The surface this binder covered lay on a nuclear transport factor 2 family protein from Paraburkholderia. It took in a loop near the N-terminus, the start of the following helix, and neighbouring strands with their connecting turns, where acidic side chains sat among hydrophobic ones.

The target sequence was: MSLPENGSVEFALTLLLNRFFVYLDDRKYDELIRLFAANGVWHRQGVTLEGPAKILDALQARPADLTTRHLLTNVVPVVESADSVQAVMYITVFADNGPQQPSPLPMALPLQVGVYRARFVLIDEWRIAELRGDPTFRRADR

The binder, a 114-residue nanobody, began as: DVQLQESGGGLVQAGGSLRLSCAASGSISNMLAVGWWRQAPGKEREFVARIIRNEKIELADSVKGRFTISIDSAENTLALQMNRLKPEDTAVYYCFAVFAKRYWGQGTQVTVSS

Here is the predicted structure of the unmutated complex.
């Protein structure tokens, strides 16, 4: 099996996913919601967020002192049609919060490791139509 | 970015044939999909034909049996052979490609006179 050329659909969508989690961690929520289709859905933390406006509202409620790093690995895109692609990926999440945090923050176990599933649709550009994250491991309370 | 350039449009009598060609700046065989859409005056753009992953051919019902889509990998061109043309086939024909996003050509006019 030959590897896709630079700029292939698979590489473009992997880059889109990298941008998504960087925008999330950097609180660039306006950039993040533009990655969704107008009717895109994010199933997040037990709630279904329908559309960019609902997604934005939910993200703006994240605590102001929260620091996160979503590490994206094991991205497997699968082309379904000329205008639809699904992807599975693993996400390792580090999270910490508090009023005046040191830099760098002390190392701790990941908050969680889980599986994300995304479906992309092609308008003029690829957009997220559906996103779901399911934890596999979660850090135990001490 | 992928640049697409159509050629081969023109005026043809009903029942006639025409062959459209589309040249691309990137390798057509590596694209997720390549194909043709058309737009008649005052109407929405409609699907005509596409090749997905250089393997699966899909044709609109209205052109099945009359149109053939193909890729010439050596020339890096996409072709649409249009046979038994009808006045209803009159439209601007657009080449499209799906790679990192969807790309469109500028279009070529096909006019089928009765």

Residues were numbered sequentially along each chain, without an antibody numbering scheme. Every structure here was computed, and every verdict on binding came from assessing those modelled interfaces rather than from measurement. Each step mutated the working design, the best so far, and was compared with it.

## Step 1: position 99

With glycine in place of Phe99 in the binder's CDR3, predicted affinity was higher. The phenylalanine had rested against the target's Gly7 and Ser8, whereas glycine made a backbone hydrogen bond to the target's Trp126. Removing the ring may have let the loop settle closer. This became the working design.

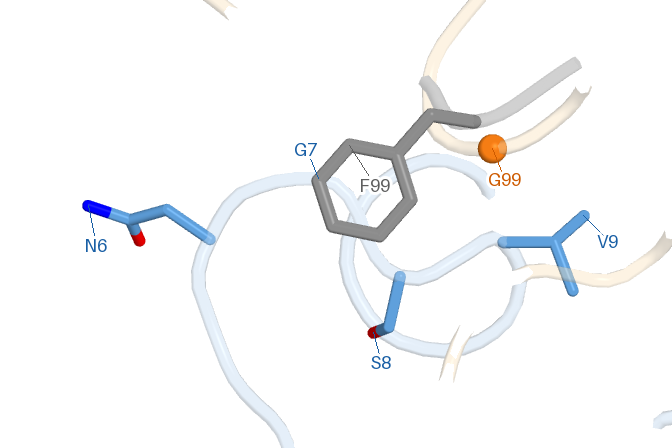
Glycine in place of Phe99 near the target's Asn6, Gly7, Ser8 and Val9, with the old side chain gray, the new residue orange and the target blue. These views use one predicted model apiece and draw its polar contacts as dashes; some don't hold up in repeat predictions, and the text doesn't count them.

## Step 2: positions 52 and 100

Leucine in place of Ile52, with glutamine in place of Ala100, was expected to hurt. In CDR2, leucine only grazed the target's Ala82, and the binder's Arg50 lost that contact too. In CDR3, glutamine reached the target's Ala12 but lacked alanine's backbone hydrogen bond with Gly7. Either loss could have mattered, and both mutations were dropped.

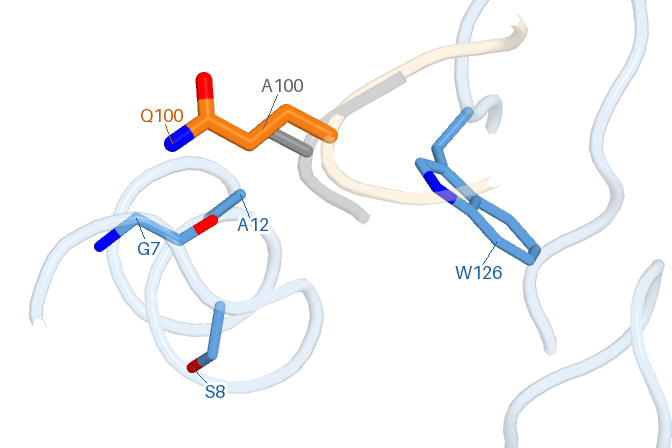
Glutamine in place of Ala100, with the target's Gly7, Ser8, Ala12 and Trp126.

## Step 3: position 30

Methionine in place of Asn30 in CDR1 was predicted to be harmless, though no improvement. Asparagine had only brushed the target's Ser2 and Glu5, and methionine found no lasting partner. The working design stood.

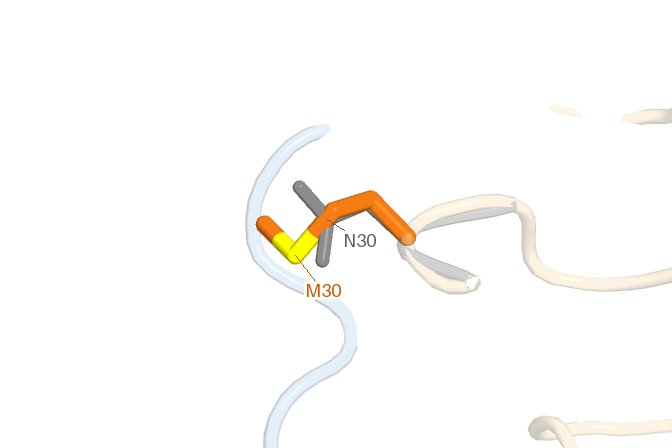
Methionine in place of Asn30, with the old binder laid onto the new pose and no target residue near enough to draw.

## Step 4: position 99

Serine in place of Gly99 left predicted affinity about the same. The backbone hydrogen bond to the target's Trp126 survived, suggesting that there was room for a small side chain. Glycine stayed.

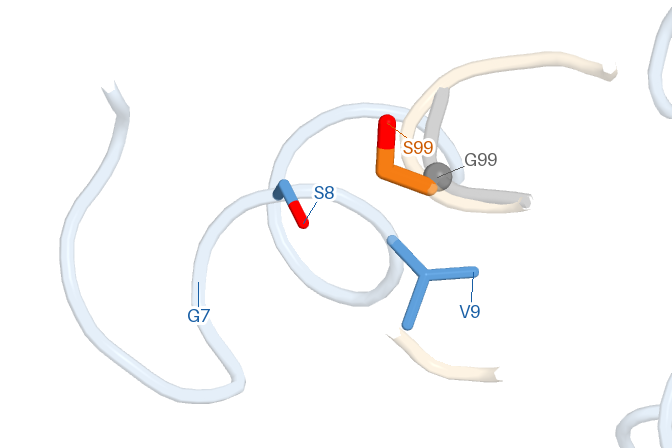
Serine in place of Gly99, beside the target's Gly7, Ser8 and Val9.

## Step 5: positions 29 and 30

Histidine in place of Ser29, with methionine in place of Asn30, made little difference to predicted binding. Position 29 had no stable contact with either side chain, and position 30 gave up only its faint touch on the target's Ser2 and Glu5. Neither was kept.

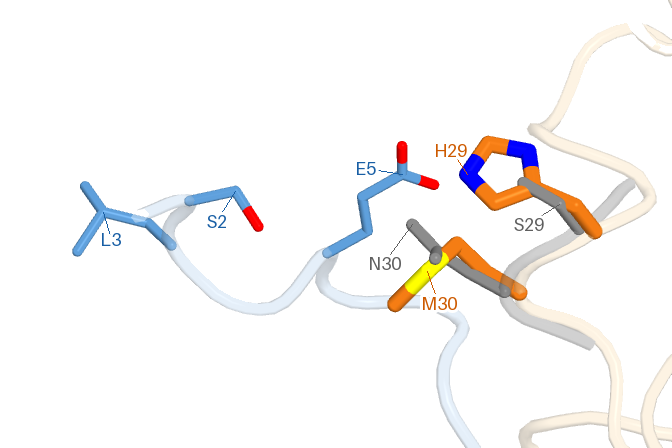
Histidine in place of Ser29 and methionine in place of Asn30, with the target's Ser2, Leu3 and Glu5.

## Step 6: position 32

With phenylalanine in place of Leu32 in CDR1, the binder was predicted to bind more weakly. Leucine had nestled against the target's Val9, Val79, Ala82 and Trp126. The ring left Val79 but reached Glu80, Ser81 and Val85, and the binder's Arg53 gained a salt bridge to Glu80. However, the binder's Ala100 lost both its packing and its backbone hydrogen bond with Gly7. The added bulk seemed to cost CDR3 its seat, and leucine remained.

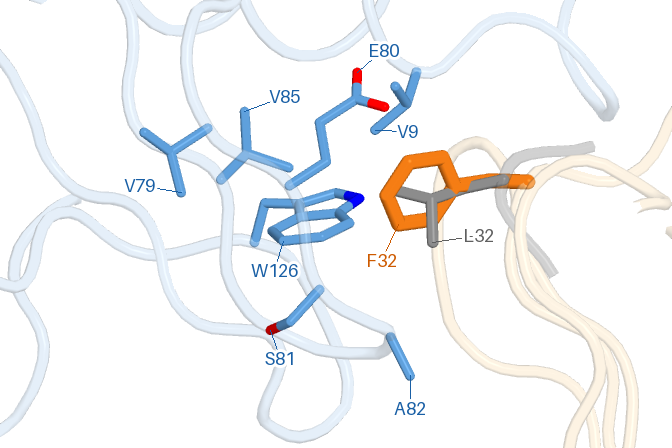
Phenylalanine in place of Leu32, among the target's Val9, Val79, Glu80, Ser81, Ala82, Val85 and Trp126.

## Step 7: position 27

Threonine in place of Ser27 in CDR1 was expected neither to help nor to hurt. Serine had scarcely met the target's Glu5, while threonine hydrogen-bonded to it through both backbone and side chain. Such bonds at an interface's edge may gain little over bonds to water. Threonine was not adopted.

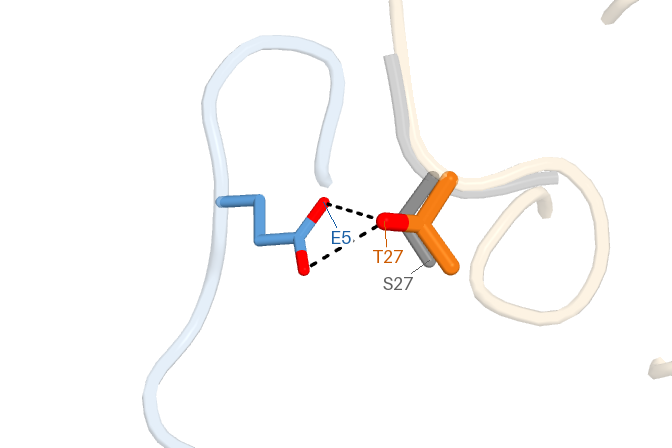
Threonine in place of Ser27, beside the target's Glu5.

## Step 8: positions 33 and 50

Tyrosine in place of Ala33, with aspartate in place of Arg50, was predicted to be very harmful. Both original residues, in CDR1 and CDR2, had pressed against the target's Ala82. The variant could not be placed reliably, so its contacts were unknown. Crowding by tyrosine or a new negative charge near an acidic surface could have been responsible. The pair was discarded.

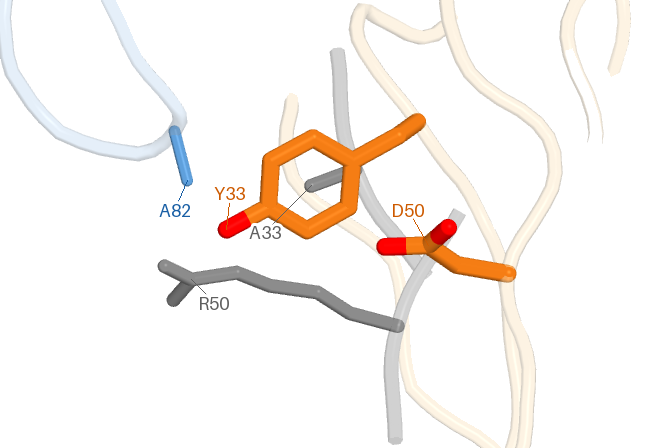
Tyrosine in place of Ala33 and aspartate in place of Arg50, with the target's Ala82.

## Step 9: position 30

Predicted affinity hardly moved with histidine in place of Asn30. Like asparagine, histidine only skimmed the target's Ser2 and Glu5, as would fit a peripheral position. The working design was unchanged.

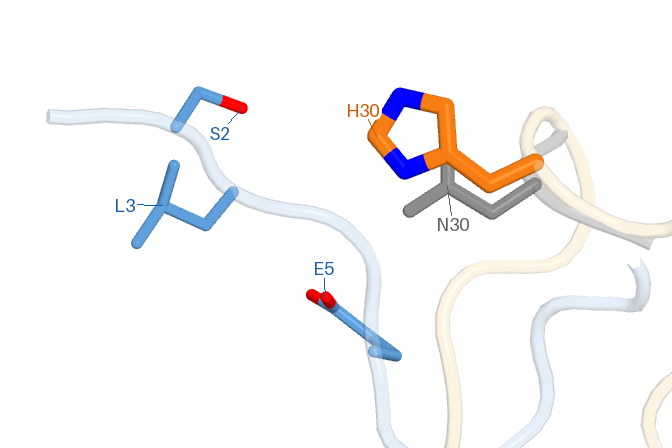
Histidine in place of Asn30, near the target's Ser2, Leu3 and Glu5.

## Step 10: positions 99, 100 and 102

Tyrosine in place of Gly99, histidine in place of Ala100 and tryptophan in place of Arg102 together made predicted affinity far lower. The original CDR3 residues had hydrogen-bonded to the target's Trp126 and Gly7 and leaned on Leu122. No trustworthy arrangement emerged for the variant. The rings probably overfilled a close fit, though none could be blamed individually, and all were dropped.

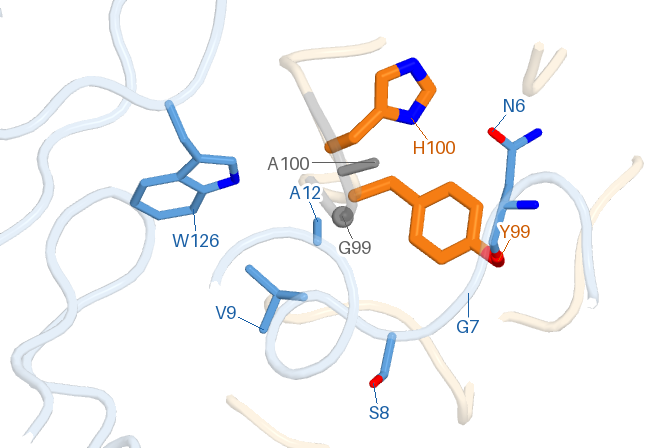
Tyrosine in place of Gly99 and histidine in place of Ala100, with the target's Asn6, Gly7, Ser8, Val9, Ala12 and Trp126.

## Step 11: positions 27 and 34

Histidine in place of Ser27, with isoleucine in place of Val34, was predicted to be neutral. Histidine touched the target's Glu5 as lightly as serine had, and position 34 made no persistent contact before or after. Neither was carried forward.

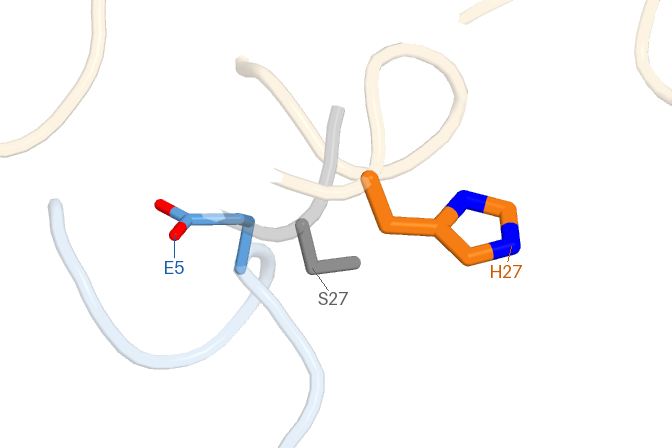
Histidine in place of Ser27, near the target's Glu5.

## Step 12: position 33

Isoleucine in place of Ala33 was expected to hurt. It still met the target's Ala82, but the binder's Ile52 no longer did. The larger, branched side chain apparently held its neighbour away from the turn they had shared. Alanine was retained.

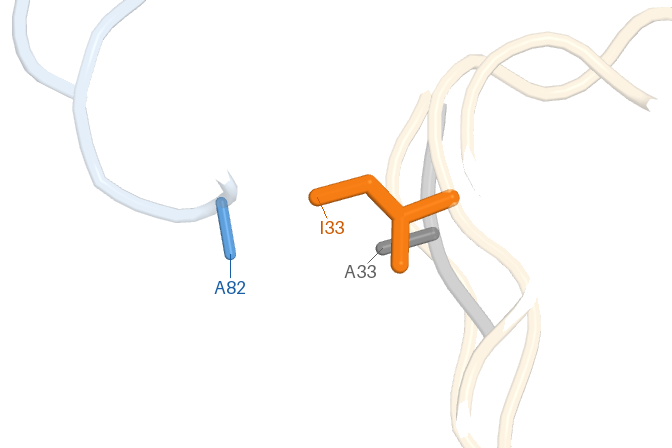
Isoleucine in place of Ala33, against the target's Ala82.

## Step 13: positions 27 and 55

With histidine in place of Ser27 and glycine in place of Glu55, the binder was predicted to bind more tightly. Neither new residue held a contact, nor had Glu55 in CDR2. Elsewhere, the binder's Leu32 traded the target's Val79 for Glu80, Ser81 and Val85, and the binder's Lys101 left the target's Glu125. Removing a negative charge may have eased the approach to this acidic surface, but glycine was never tried alone. Both mutations entered the working design.

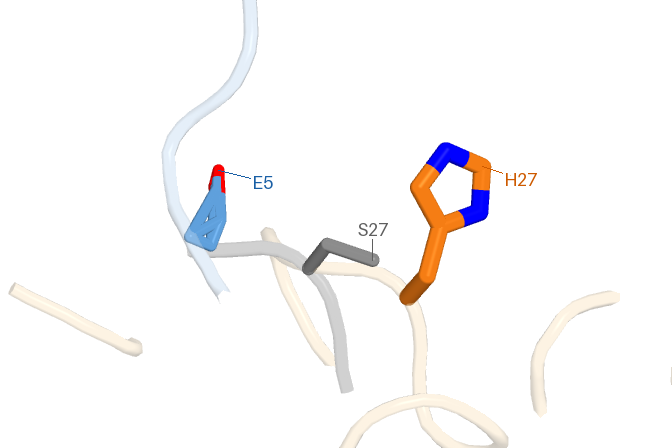
Histidine in place of Ser27, with the target's Glu5.

## Step 14: position 99

Phenylalanine in place of Gly99 gave a lower predicted affinity. The ring lay against the target's Gly7 and Ser8, and the pose shifted. The binder's Leu32 slid from Glu80, Ser81 and Val85 back to Val79, and its Lys101 regained Glu125. Because the backbone hydrogen bond to Trp126 survived, displacement seemed a likelier cause than that bond. Glycine stayed.

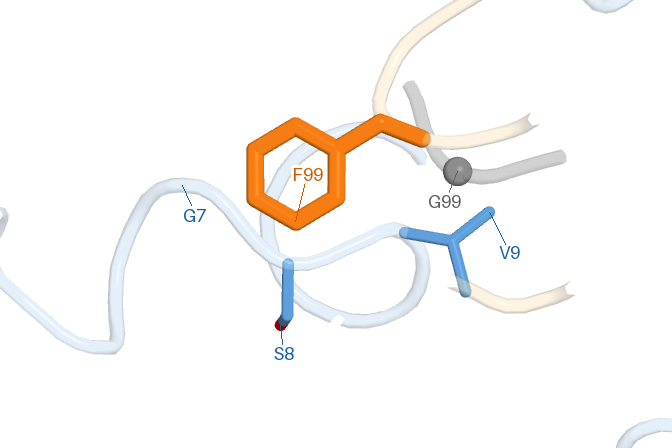
Phenylalanine in place of Gly99, with the target's Gly7, Ser8 and Val9.

## Step 15: positions 30, 31 and 101

Methionine in place of Asn30, phenylalanine in place of Met31 and serine in place of Lys101 were together predicted to be helpful. Position 30 remained out of contact, phenylalanine made a new, glancing contact with the target's Gly7, and serine brushed Leu122 and Trp126 as lysine had. The binder's Arg102 gained a hydrogen bond to the backbone of Leu122, which may have contributed. No single mutation could be credited, and all three joined the working design.

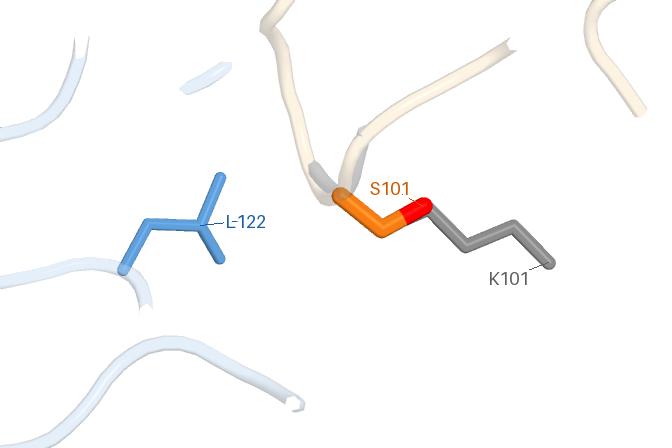
Serine in place of Lys101, near the target's Leu122.

## Step 16: position 99

In this new background, phenylalanine in place of Gly99 was predicted to bind far more weakly. The ring again sat on the target's Gly7 and Ser8, this time without the backbone hydrogen bond to Trp126. The binder's Met30 picked up the target's Pro4 and its Leu32 picked up Val9, but these apparently could not offset the crowding. The mutation was rejected.

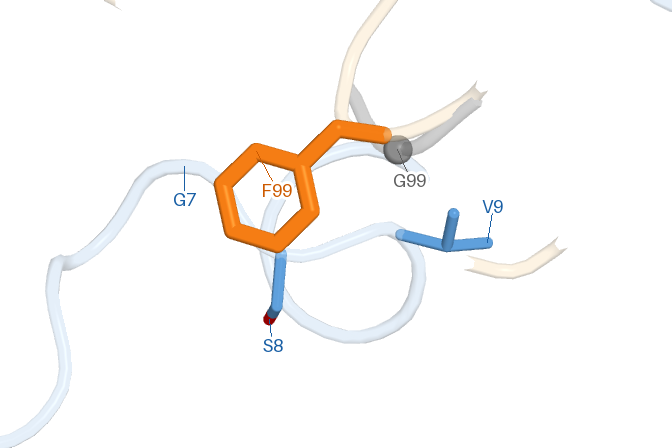
Phenylalanine in place of Gly99, alongside the target's Gly7, Ser8 and Val9.

## Step 17: positions 32, 33 and 54

Lysine in place of Leu32, tyrosine in place of Ala33 and arginine in place of Asn54 were expected to hurt badly. Leucine had fitted against the target's Glu80, Ser81, Val85 and Trp126, alanine against Ala82, and asparagine in CDR2 had just reached Glu80. The variant's placement was too uncertain to read. A charge in a hydrophobic spot and a ring in a tight one were both plausible causes. None was kept.

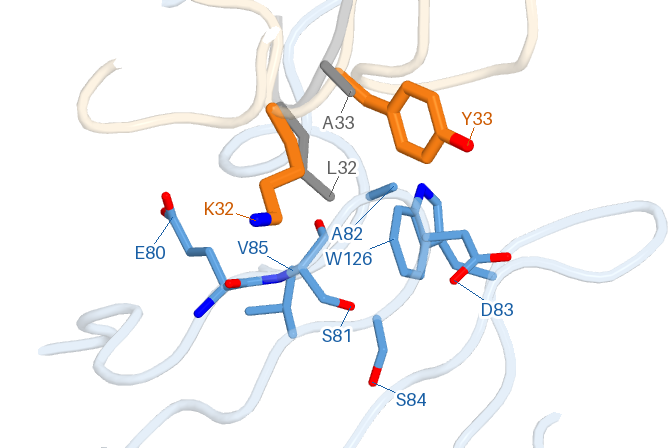
Lysine in place of Leu32 and tyrosine in place of Ala33, laid onto the earlier design's pose, with the target's Glu80 through Val85 and Trp126.

## Step 18: position 98

Predicted affinity was far lower with leucine in place of Val98 in CDR3. Valine had lightly touched the target's Ala82, Leu122 and Trp126. Leucine sat firmly on Leu122, and the binder's Met30 and Tyr103 gained contacts with Ser8 and Gly7. Yet the binder's Leu32 lost Glu80 and Val85, and its Ala33 lost Ala82. The longer side chain seemed to lever CDR1 away from that turn, so valine stayed.

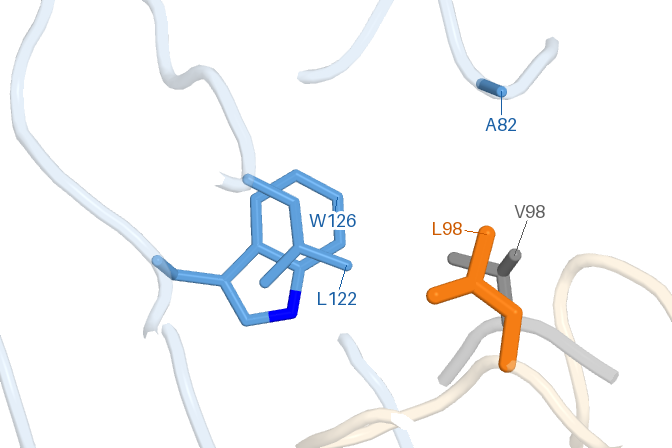
Leucine in place of Val98, with the target's Ala82, Leu122 and Trp126.

## What the target wanted

The best design was the one from step 15: DVQLQESGGGLVQAGGSLRLSCAASGHISMFLAVGWWRQAPGKEREFVARIIRNGKIELADSVKGRFTISIDSAENTLALQMNRLKPEDTAVYYCFAVGASRYWGQGTQVTVSS

It carried His27, Met30, Phe31, Gly55, Gly99 and Ser101. Its predicted affinity was far higher than the starting design's, although the modelled interface was only moderately confident.

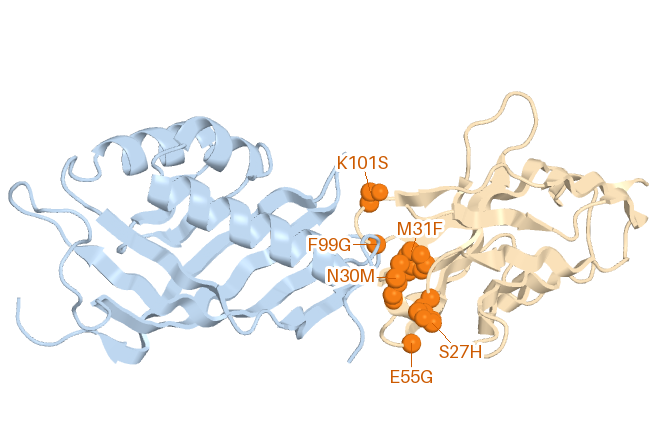
The whole final complex, with the target pale blue, the binder pale orange and the side chains that differ from the start as orange spheres.

The predictions favored a snug fit around the target's Ala82 turn and Trp126. The binder's Leu32 supplied a medium-sized hydrophobic side chain against Glu80, Ser81, Val85 and Trp126, while a small Ala33 shared Ala82 with Arg50 and Ile52. Arg53 formed salt bridges with the target's Glu10 and Glu80, so a positive charge seemed well suited there, though it was never varied.

In CDR3, they favored compact residues: valine at 98, glycine or serine at 99, and probably alanine at 100. Gly99 and Ala100 made backbone hydrogen bonds to the target's Trp126, and Ala100 also bonded to Gly7. Arg102 lay on the target's Leu122 and hydrogen-bonded to the backbone of Leu122 and Ile123. The binder's positions 27, 29 and 30 tolerated the changes tried, even though His27 ended with a backbone hydrogen bond to the target's Glu5.

What the predictions disfavored most consistently was extra bulk at the binder's positions 32, 33, 98 and 99. Larger side chains there often won new contacts, but usually at the expense of ones their neighbours had been making.